The starting design is a nanobody directed at a flowering-plant homolog of transmembrane protein 256. It sits on a mostly helical surface, making most of its contacts through CDR3.

Target: MGNCVRSNLRDLGGRRSMDPRIWHKVAAVSGMAALGLGTYGAHVFKPENPSYKQVWQTASLYHLVHTAALVSAPSTKYPNIFGGLLTAGIVAFSGTCYMVALREDRKFSTLAPFGGFAFIAAWTTLLF

Starting nanobody: QVQLVESGGGLVQAGGSLRLSCAASGLTFSTYYTGWFRQAPGKEREFVAAINTYGDLEYADSVKGRFTISRDNSKNTQYLQMNSLKPEDTAVYYCAALLLGPFYPSGDFDYWGQGTQVTVSS

The predicted pose of the binder on its target:
């Protein structure tokens, strides 16, 4: 009776703090997506203006680099802040860059700086 | 102010050659994605050749093996050597430049010259 009640209360309390190893799983999913998008960019994506291929390559580079950084998030002082900001940066920066390249239209590029600032904020957390 | 000035256009017989030049002021070609586009009457502007930011040369399939892009950084000038010209190459040729930045992704070229006419007679 006491062990059952205690384990239920512990389950409720345990949900208040995330296991920082979740960022390994986020990095794994992001890494598989980055490889798939990189393969698409290399073999399928043929923009009329080839400068958009370089936009795609920039998206892929930042996606992979910050995915690799996500692997280390559990060992940082602030794993959820670091991991969360990196993930937000990947979605906002690399996602916007992929969209801009596919549409060949800079109209959608205005979200990318916010992703870049999220990356900067993530790296800054390592100074504290 | 940024200025791109094309020269070297003209009339040439099929099979002939022309060399286009584009001199830049207000920017340094070596740090830009630079290239040439062309627009024939009644058609959309199309890519011809470029030098990407890594120095790799890129060509449209229709001009591969006939056109050569190059750059002289000491003169801040890029060139398009056009050989084995065909009547289909008749167009206005534009010099263009783009600064690719890591935080503002745009593939649309920001700077354009006024263009130089190339006419290839058969």
């Amino acid at each position: 009776m006491g062990n059952c009640v205690r384990s239920n209360l512990r389950d409720l309390g345990g949900r208040r703090s995330m296991d920082p190893r979740i960022w390994h799983k986020v990095a794994a999913v992001s890494g598989m997506a980055a490889l798939g998008l990189g393969t698409y960019g290399a073999h399928v994506f043929k923009p009329e203006n080839p400068s958009y291929k370089q936009v795609w390559q920039t998206a892929s580079l930042y996606h992979l680099v910050h995915t690799a950084a996500l692997v280390s998030a559990p060992s940082t002082k602030y794993p959820n802040i670091f991991g969360g900001l990196l993930t937000a940066g990947i979605v906002a920066f690399s996602g916007t860059c992929y969209m801009v390249a596919l549409r060949e239209d800079r109209k959608f590029s205005t979200l990318a700086p916010f992703g870049g600032f999220a990356f900067i904020a993530a790296w800054t957390t390592l100074l504290f | 102010q940024v200025q791109l000035v094309e020269s070297g256009g003209g009339l040439v017989q099929a099979g002939g050659s022309l060399r286009l030049s584009c001199a830049a002021s207000g920017l340094t070609f070596s740090t830009y994605y630079t290239g040439w586009f062309r627009q024939a009457p009644g058609k959309e502007r199309e890519f011809v050749a470029a030098i990407n930011t890594y120095g790799d040369l890129e060509y449209a399939d229709s001009v591969k093996g006939r056109f050569t892009i190059s750059r002289d950084n000491s003169k801040n000038t890029q060139y398009l050597q056009m050989n084995s010209l065909k009547p289909e190459d008749t167009a206005v040729y534009y010099c263009a430049a783009l600064l690719l930045g890591p935080f503002y992704p745009s593939g649309d070229f920001d700077y354009w010259g006024q263009g130089t006419q190339v006419t290839v007679s058969s």

With each chain numbered sequentially, binder Y33, F47, T53, E58 and L100 gather around target P50, S51 and Q54. Binder F103 and P105 lie against the helices bearing target G116 and C97, while binder D110 forms a salt bridge with target R106. All structures and binding outcomes here are computed, not measured in the lab.

## Y54D and Y104M

This mutant comes out behind the start in the prediction. Binder Y54 only grazes target Q54, and Y104 brushes target S109 and P113. The mutant cannot be placed reliably, and such light contacts hardly explain the setback.

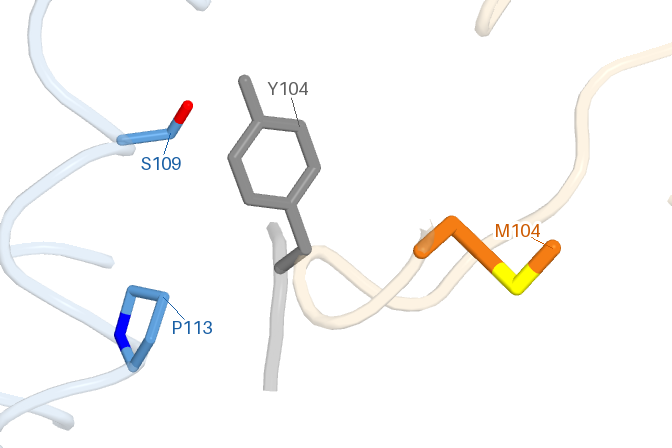
Y104M overlaid on the earlier pose near target S109 and P113, with the old side chain gray, the new one orange and target residues blue. Dashes in these pictures mark polar contacts in a single prediction; the text follows the consensus of the predictions, so the two can differ.

## E58H and D108E

The modelled interaction gets weaker. Binder E58 rests on target P50, while D108 hydrogen-bonds to target Y52 and lies against R106. The longer glutamate may fit poorly, but the pose is uncertain and either substitution could be responsible.

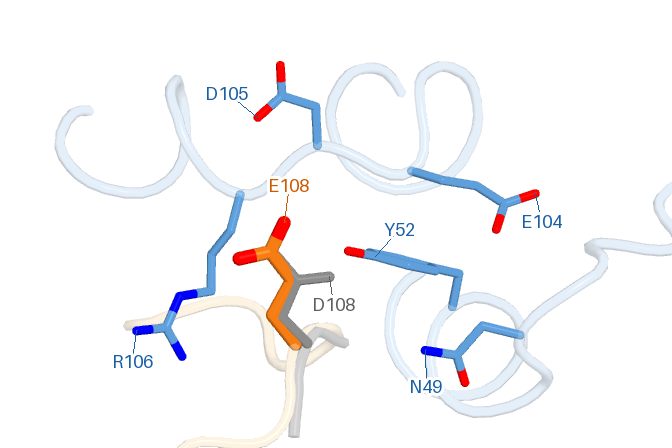
D108E near target Y52, E104, D105 and R106.

## L100F and D108G

The pair comes out ahead in the prediction and becomes the working design. Leucine reached target Q54; the broader phenylalanine covers V55 too. G108 gives up aspartate's side-chain contacts but hydrogen-bonds through its backbone to target S51 and Y52. Binder P105 gains target V55, T58 and F93, so better nonpolar packing may outweigh the hydrogen bonds G107 loses.

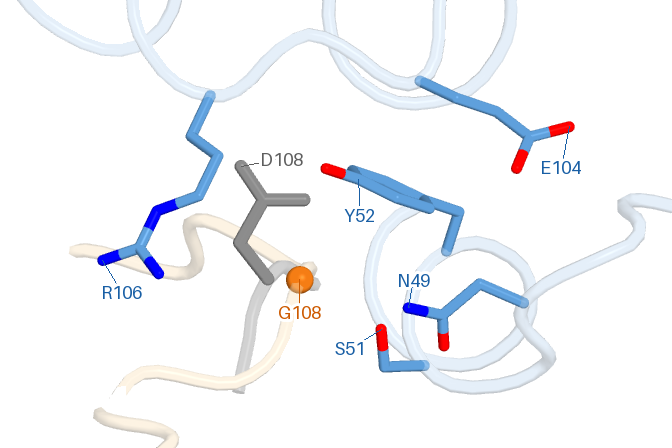
D108G near target S51, Y52 and R106.

## S106T and F109L

This mutant is less likely to bind, by the model. Threonine nestles against target V55, C97, V100 and S109, beyond serine's contact with R106. Leucine, however, loses phenylalanine's hold on target N49, and binder Y33 loses contacts with target P50 and Q54. Those losses plausibly outweigh the new packing.

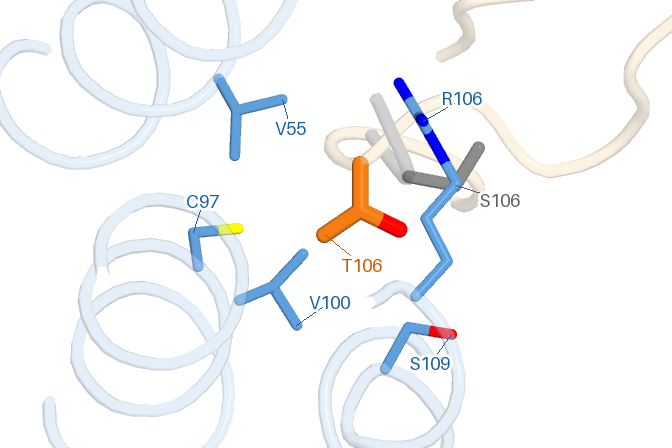
S106T among target V55, C97, V100, R106 and S109.

## Y33F and Y104Q

The modelled interaction gets stronger, and both substitutions are kept. F33 lacks the hydroxyl that bonded to the backbone of target P50 and S51, but its ring packs against both and against Q54. Q104 preserves tyrosine's contacts with target S109 and P113, and its amide adds a hydrogen bond to S109. Either could supply the gain.

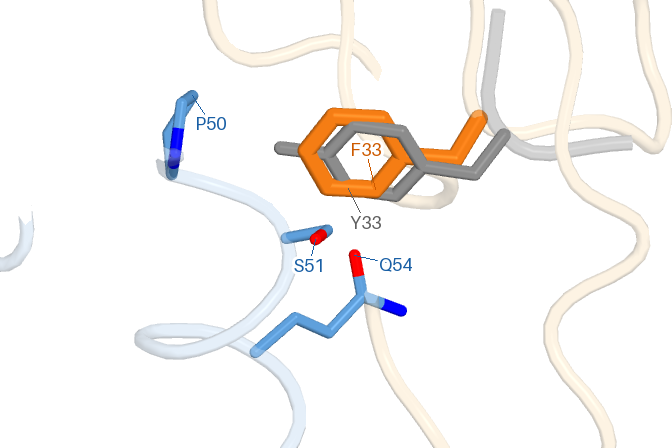
Y33F against target P50, S51 and Q54.

## T53R and G107N

The prediction puts this mutant far behind, with no dependable pose. In the working design, T53 hydrogen-bonds to target Q54 and the G107 backbone to target R106. Arginine may be too long for its site, or asparagine may crowd the loop.

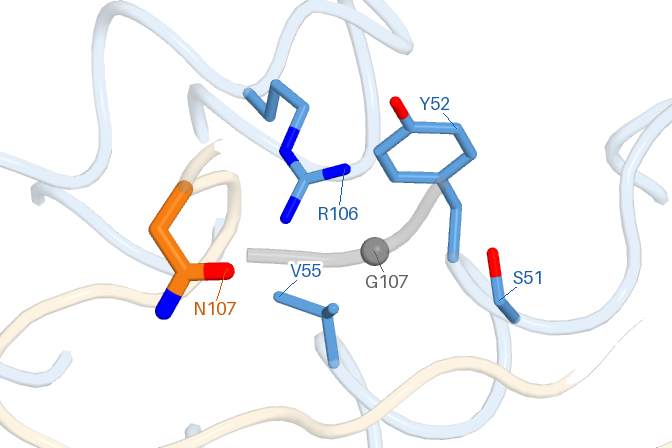
G107N overlaid on the earlier pose near target S51, Y52, V55 and R106.

## P102R and D110S

Binding becomes much less likely, by the model, and the placement is uncertain. Binder P102 only skims target T58, Y62 and F93, but its ring may brace CDR3. Serine cannot reproduce D110's salt bridge with target R106, so loop shape and charge pairing could both suffer.

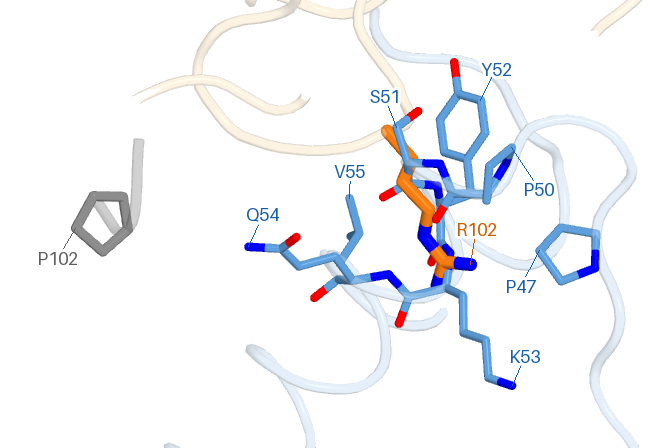
P102R overlaid on the earlier pose near target P50 through V55.

## A50V and E58S

The modelled interaction gets much weaker. Binder E58 lies on target P50, which A50 just touches. Branched valine might crowd this spot while short serine leaves it uncovered, though no reliable pose emerges to check that.

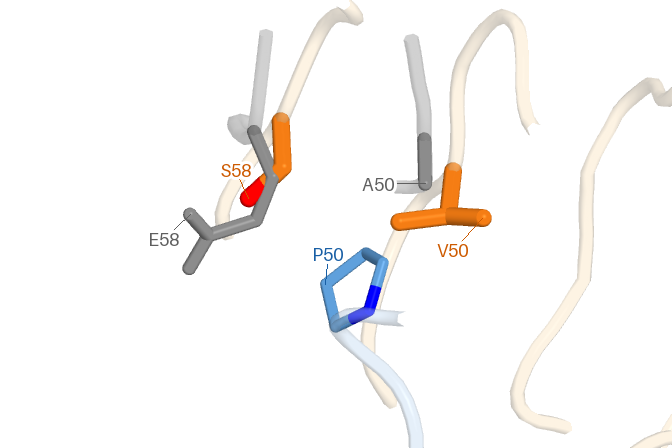
A50V and E58S around target P50.

## F100S and F103N

This mutant falls far behind in the prediction and has no convincing pose. F100 covers target Q54 and V55, while F103 spreads across target P113, G116, F117 and I120. Small polar side chains probably cannot replace that much nonpolar contact.

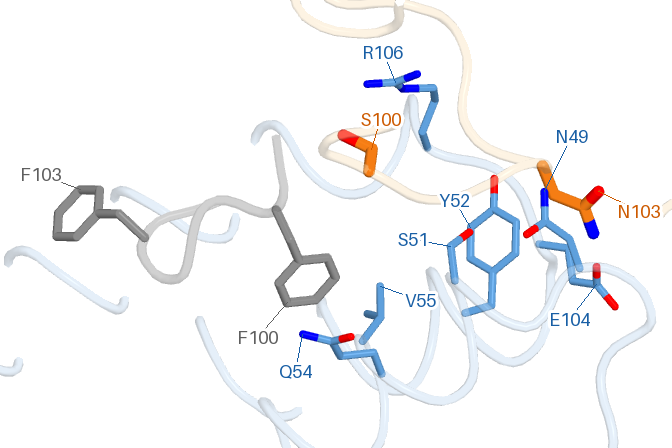
F100S and F103N overlaid on the earlier pose, with target residues including Q54 and V55.

## T53N and E58H

By the model, this mutant is more likely to bind, so it becomes the working design. N53 keeps a hydrogen bond to target Q54 with less packing than threonine, and histidine takes over glutamate's place on target P50. The framework gains contacts with target E48 and N49, although binder E46 approaches the like-charged E48 and Q104 loses its hydrogen bond. E58H also appeared in the unfavorable pair with D108E, so context seems to matter.

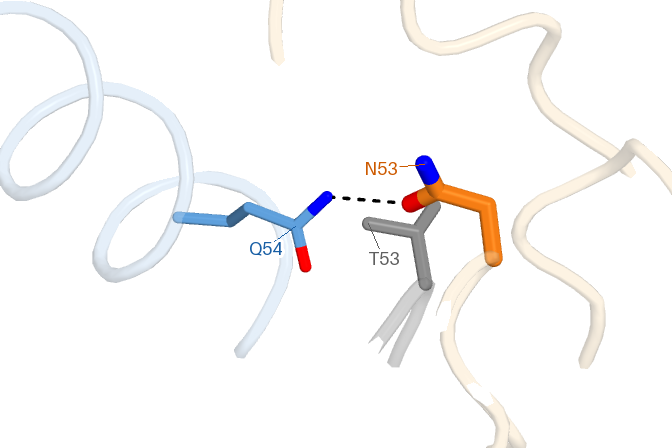
T53N beside target Q54.

## L98P and Q104F

The result is a far weaker modelled interaction, without a trustworthy pose. Binder L98 hardly touches target S51, but proline could distort the base of CDR3. Phenylalanine replaces the glutamine lying on target S109 and P113; since tyrosine fitted there earlier, ring size alone seems an unlikely cause.

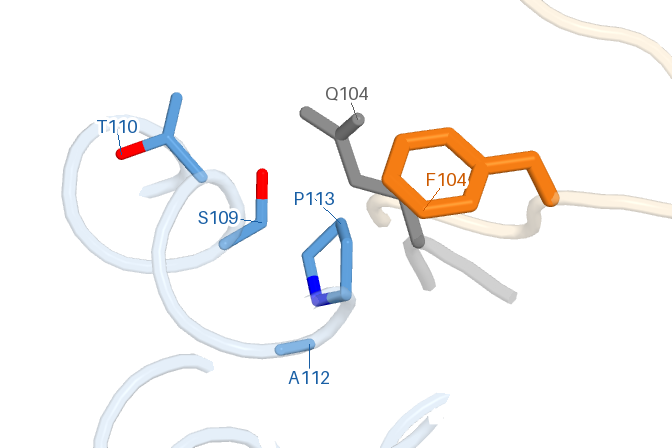
Q104F overlaid on the earlier pose near target S109 and P113.

## P105G and S106D

These substitutions leave the design far behind in the prediction, its pose unresolved. Glycine removes the proline ring seated against target V55, T58, F93 and C97, and probably loosens the loop. Aspartate brings charge to where serine lightly touched a partly nonpolar patch, including target V55 and V100.

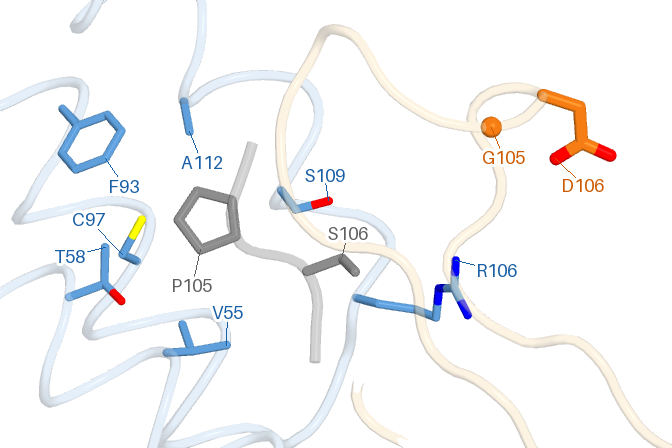
P105G and S106D overlaid on the earlier pose near target V55, T58, F93, C97 and R106.

## F33M and F103I

The model makes this mutant less likely to bind. Methionine keeps target P50 and S51 but loses Q54. Isoleucine leaves phenylalanine's patch around target G116 and touches Y62 instead. Flat rings seem to suit these surfaces better, though the two effects cannot be separated.

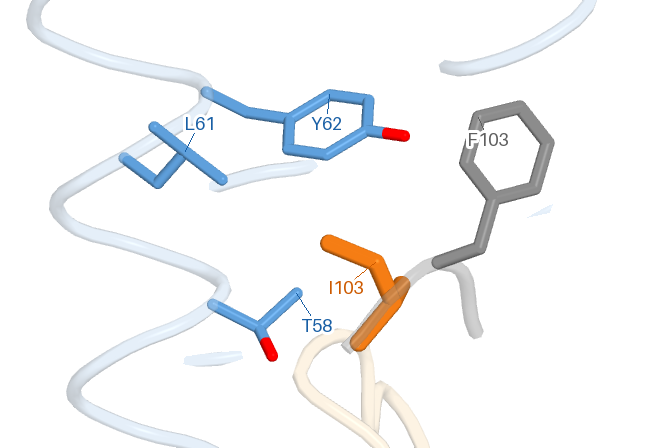
F103I near target T58, L61 and Y62, with the old binder overlaid on the new pose.

## P105T and F109K

The modelled interaction weakens sharply. Threonine loses proline's seat around target F93 and C97, and lysine loses phenylalanine's contacts with target N49 and R106. Neither finds a steady partner. The pose shifts, pulling binder F100 off target V55 and F103 off P113, which suggests the replaced residues help position the loop.

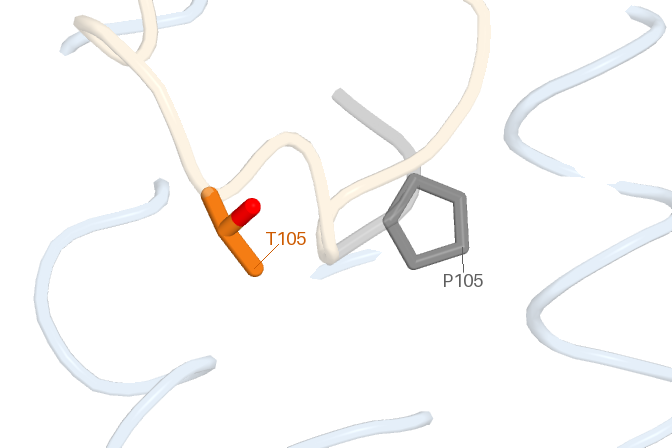
P105T with the old binder overlaid on the new pose and no target residue close enough to draw.

## G101N and S106T

This mutant comes out ahead in the prediction and is carried forward. T106 packs against and hydrogen-bonds to target R106, which serine only grazed, and binder Q104 regains its bond to target S109. Neither glycine nor asparagine at 101 holds a steady target contact, so any effect there is presumably indirect. Threonine's success here casts suspicion on F109L in their earlier pairing.

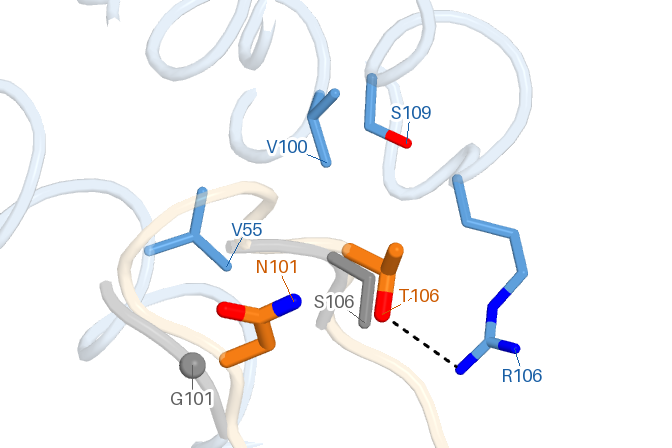
G101N and S106T, with target V55, V100, R106 and S109.

## N53T and T106S

The prediction is essentially unchanged, and the working design stays. T53 still hydrogen-bonds to target Q54, and S106 now makes the same contacts with target R106 as threonine. Since undoing both costs so little, the preceding gains may owe more to H58 and N101.

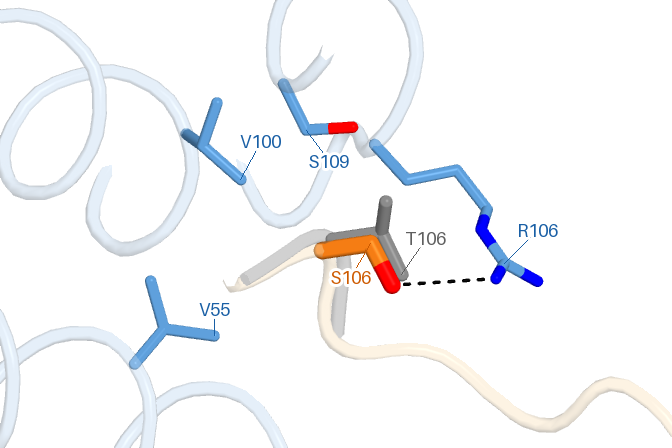
T106S near target V55, V100, R106 and S109.

## T106V and G108P

This mutant is far less likely to bind, by the model, and cannot be placed with confidence. Valine resembles threonine in shape but lacks a hydroxyl to bond with target R106. Proline restricts the backbone and has no amide hydrogen, which could break G108's bond to target S51.

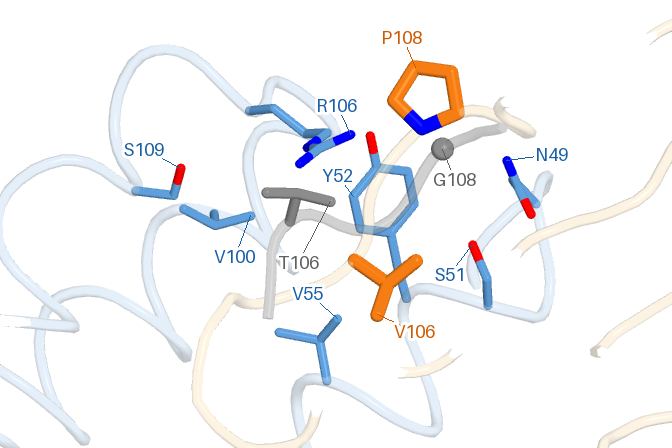
T106V and G108P near target S51, Y52 and R106.

## What this target wants

The best design carries Y33F, T53N, E58H, L100F, G101N, Y104Q, S106T and D108G. It comes out far ahead of the start in the prediction, with a confidently modelled interface.

Final nanobody: QVQLVESGGGLVQAGGSLRLSCAASGLTFSTYFTGWFRQAPGKEREFVAAINNYGDLHYADSVKGRFTISRDNSKNTQYLQMNSLKPEDTAVYYCAALLFNPFQPTGGFDYWGQGTQVTVSS

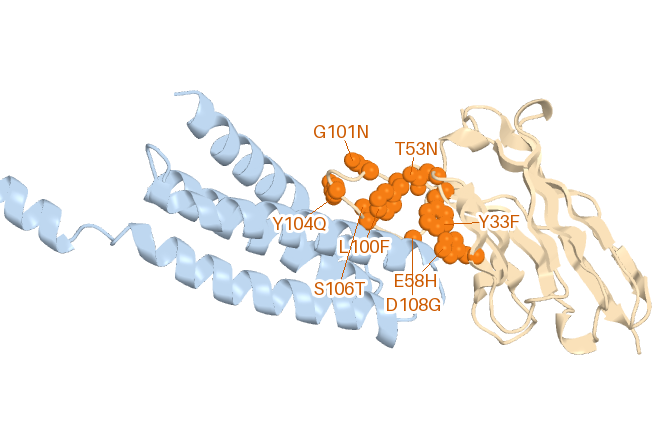
The final complex, with the target pale blue, the binder pale orange and side chains that differ from the start as orange spheres.

Because substitutions came in pairs, single-position preferences remain inferences. The predictions favor aromatic rings at binder 33 and 100 over target P50 to V55, at 103 over target P113 to F117, and at 109 beside target N49. They also favor proline at 105, seated against target V55, T58, F93 and C97.

Around that packing, the favored polar residues are asparagine or threonine at binder 53 for target Q54, glutamine at 104 for target S109, and serine or threonine at 106 with aspartate at 110 for target R106. Histidine at 58 suits target P50 in this setting, and glycines at 107 and 108 let the backbone bond to the target. The predictions argue against replacing the rings with smaller or polar side chains, adding or removing CDR3 prolines, crowding those two glycines, and giving up the salt bridge.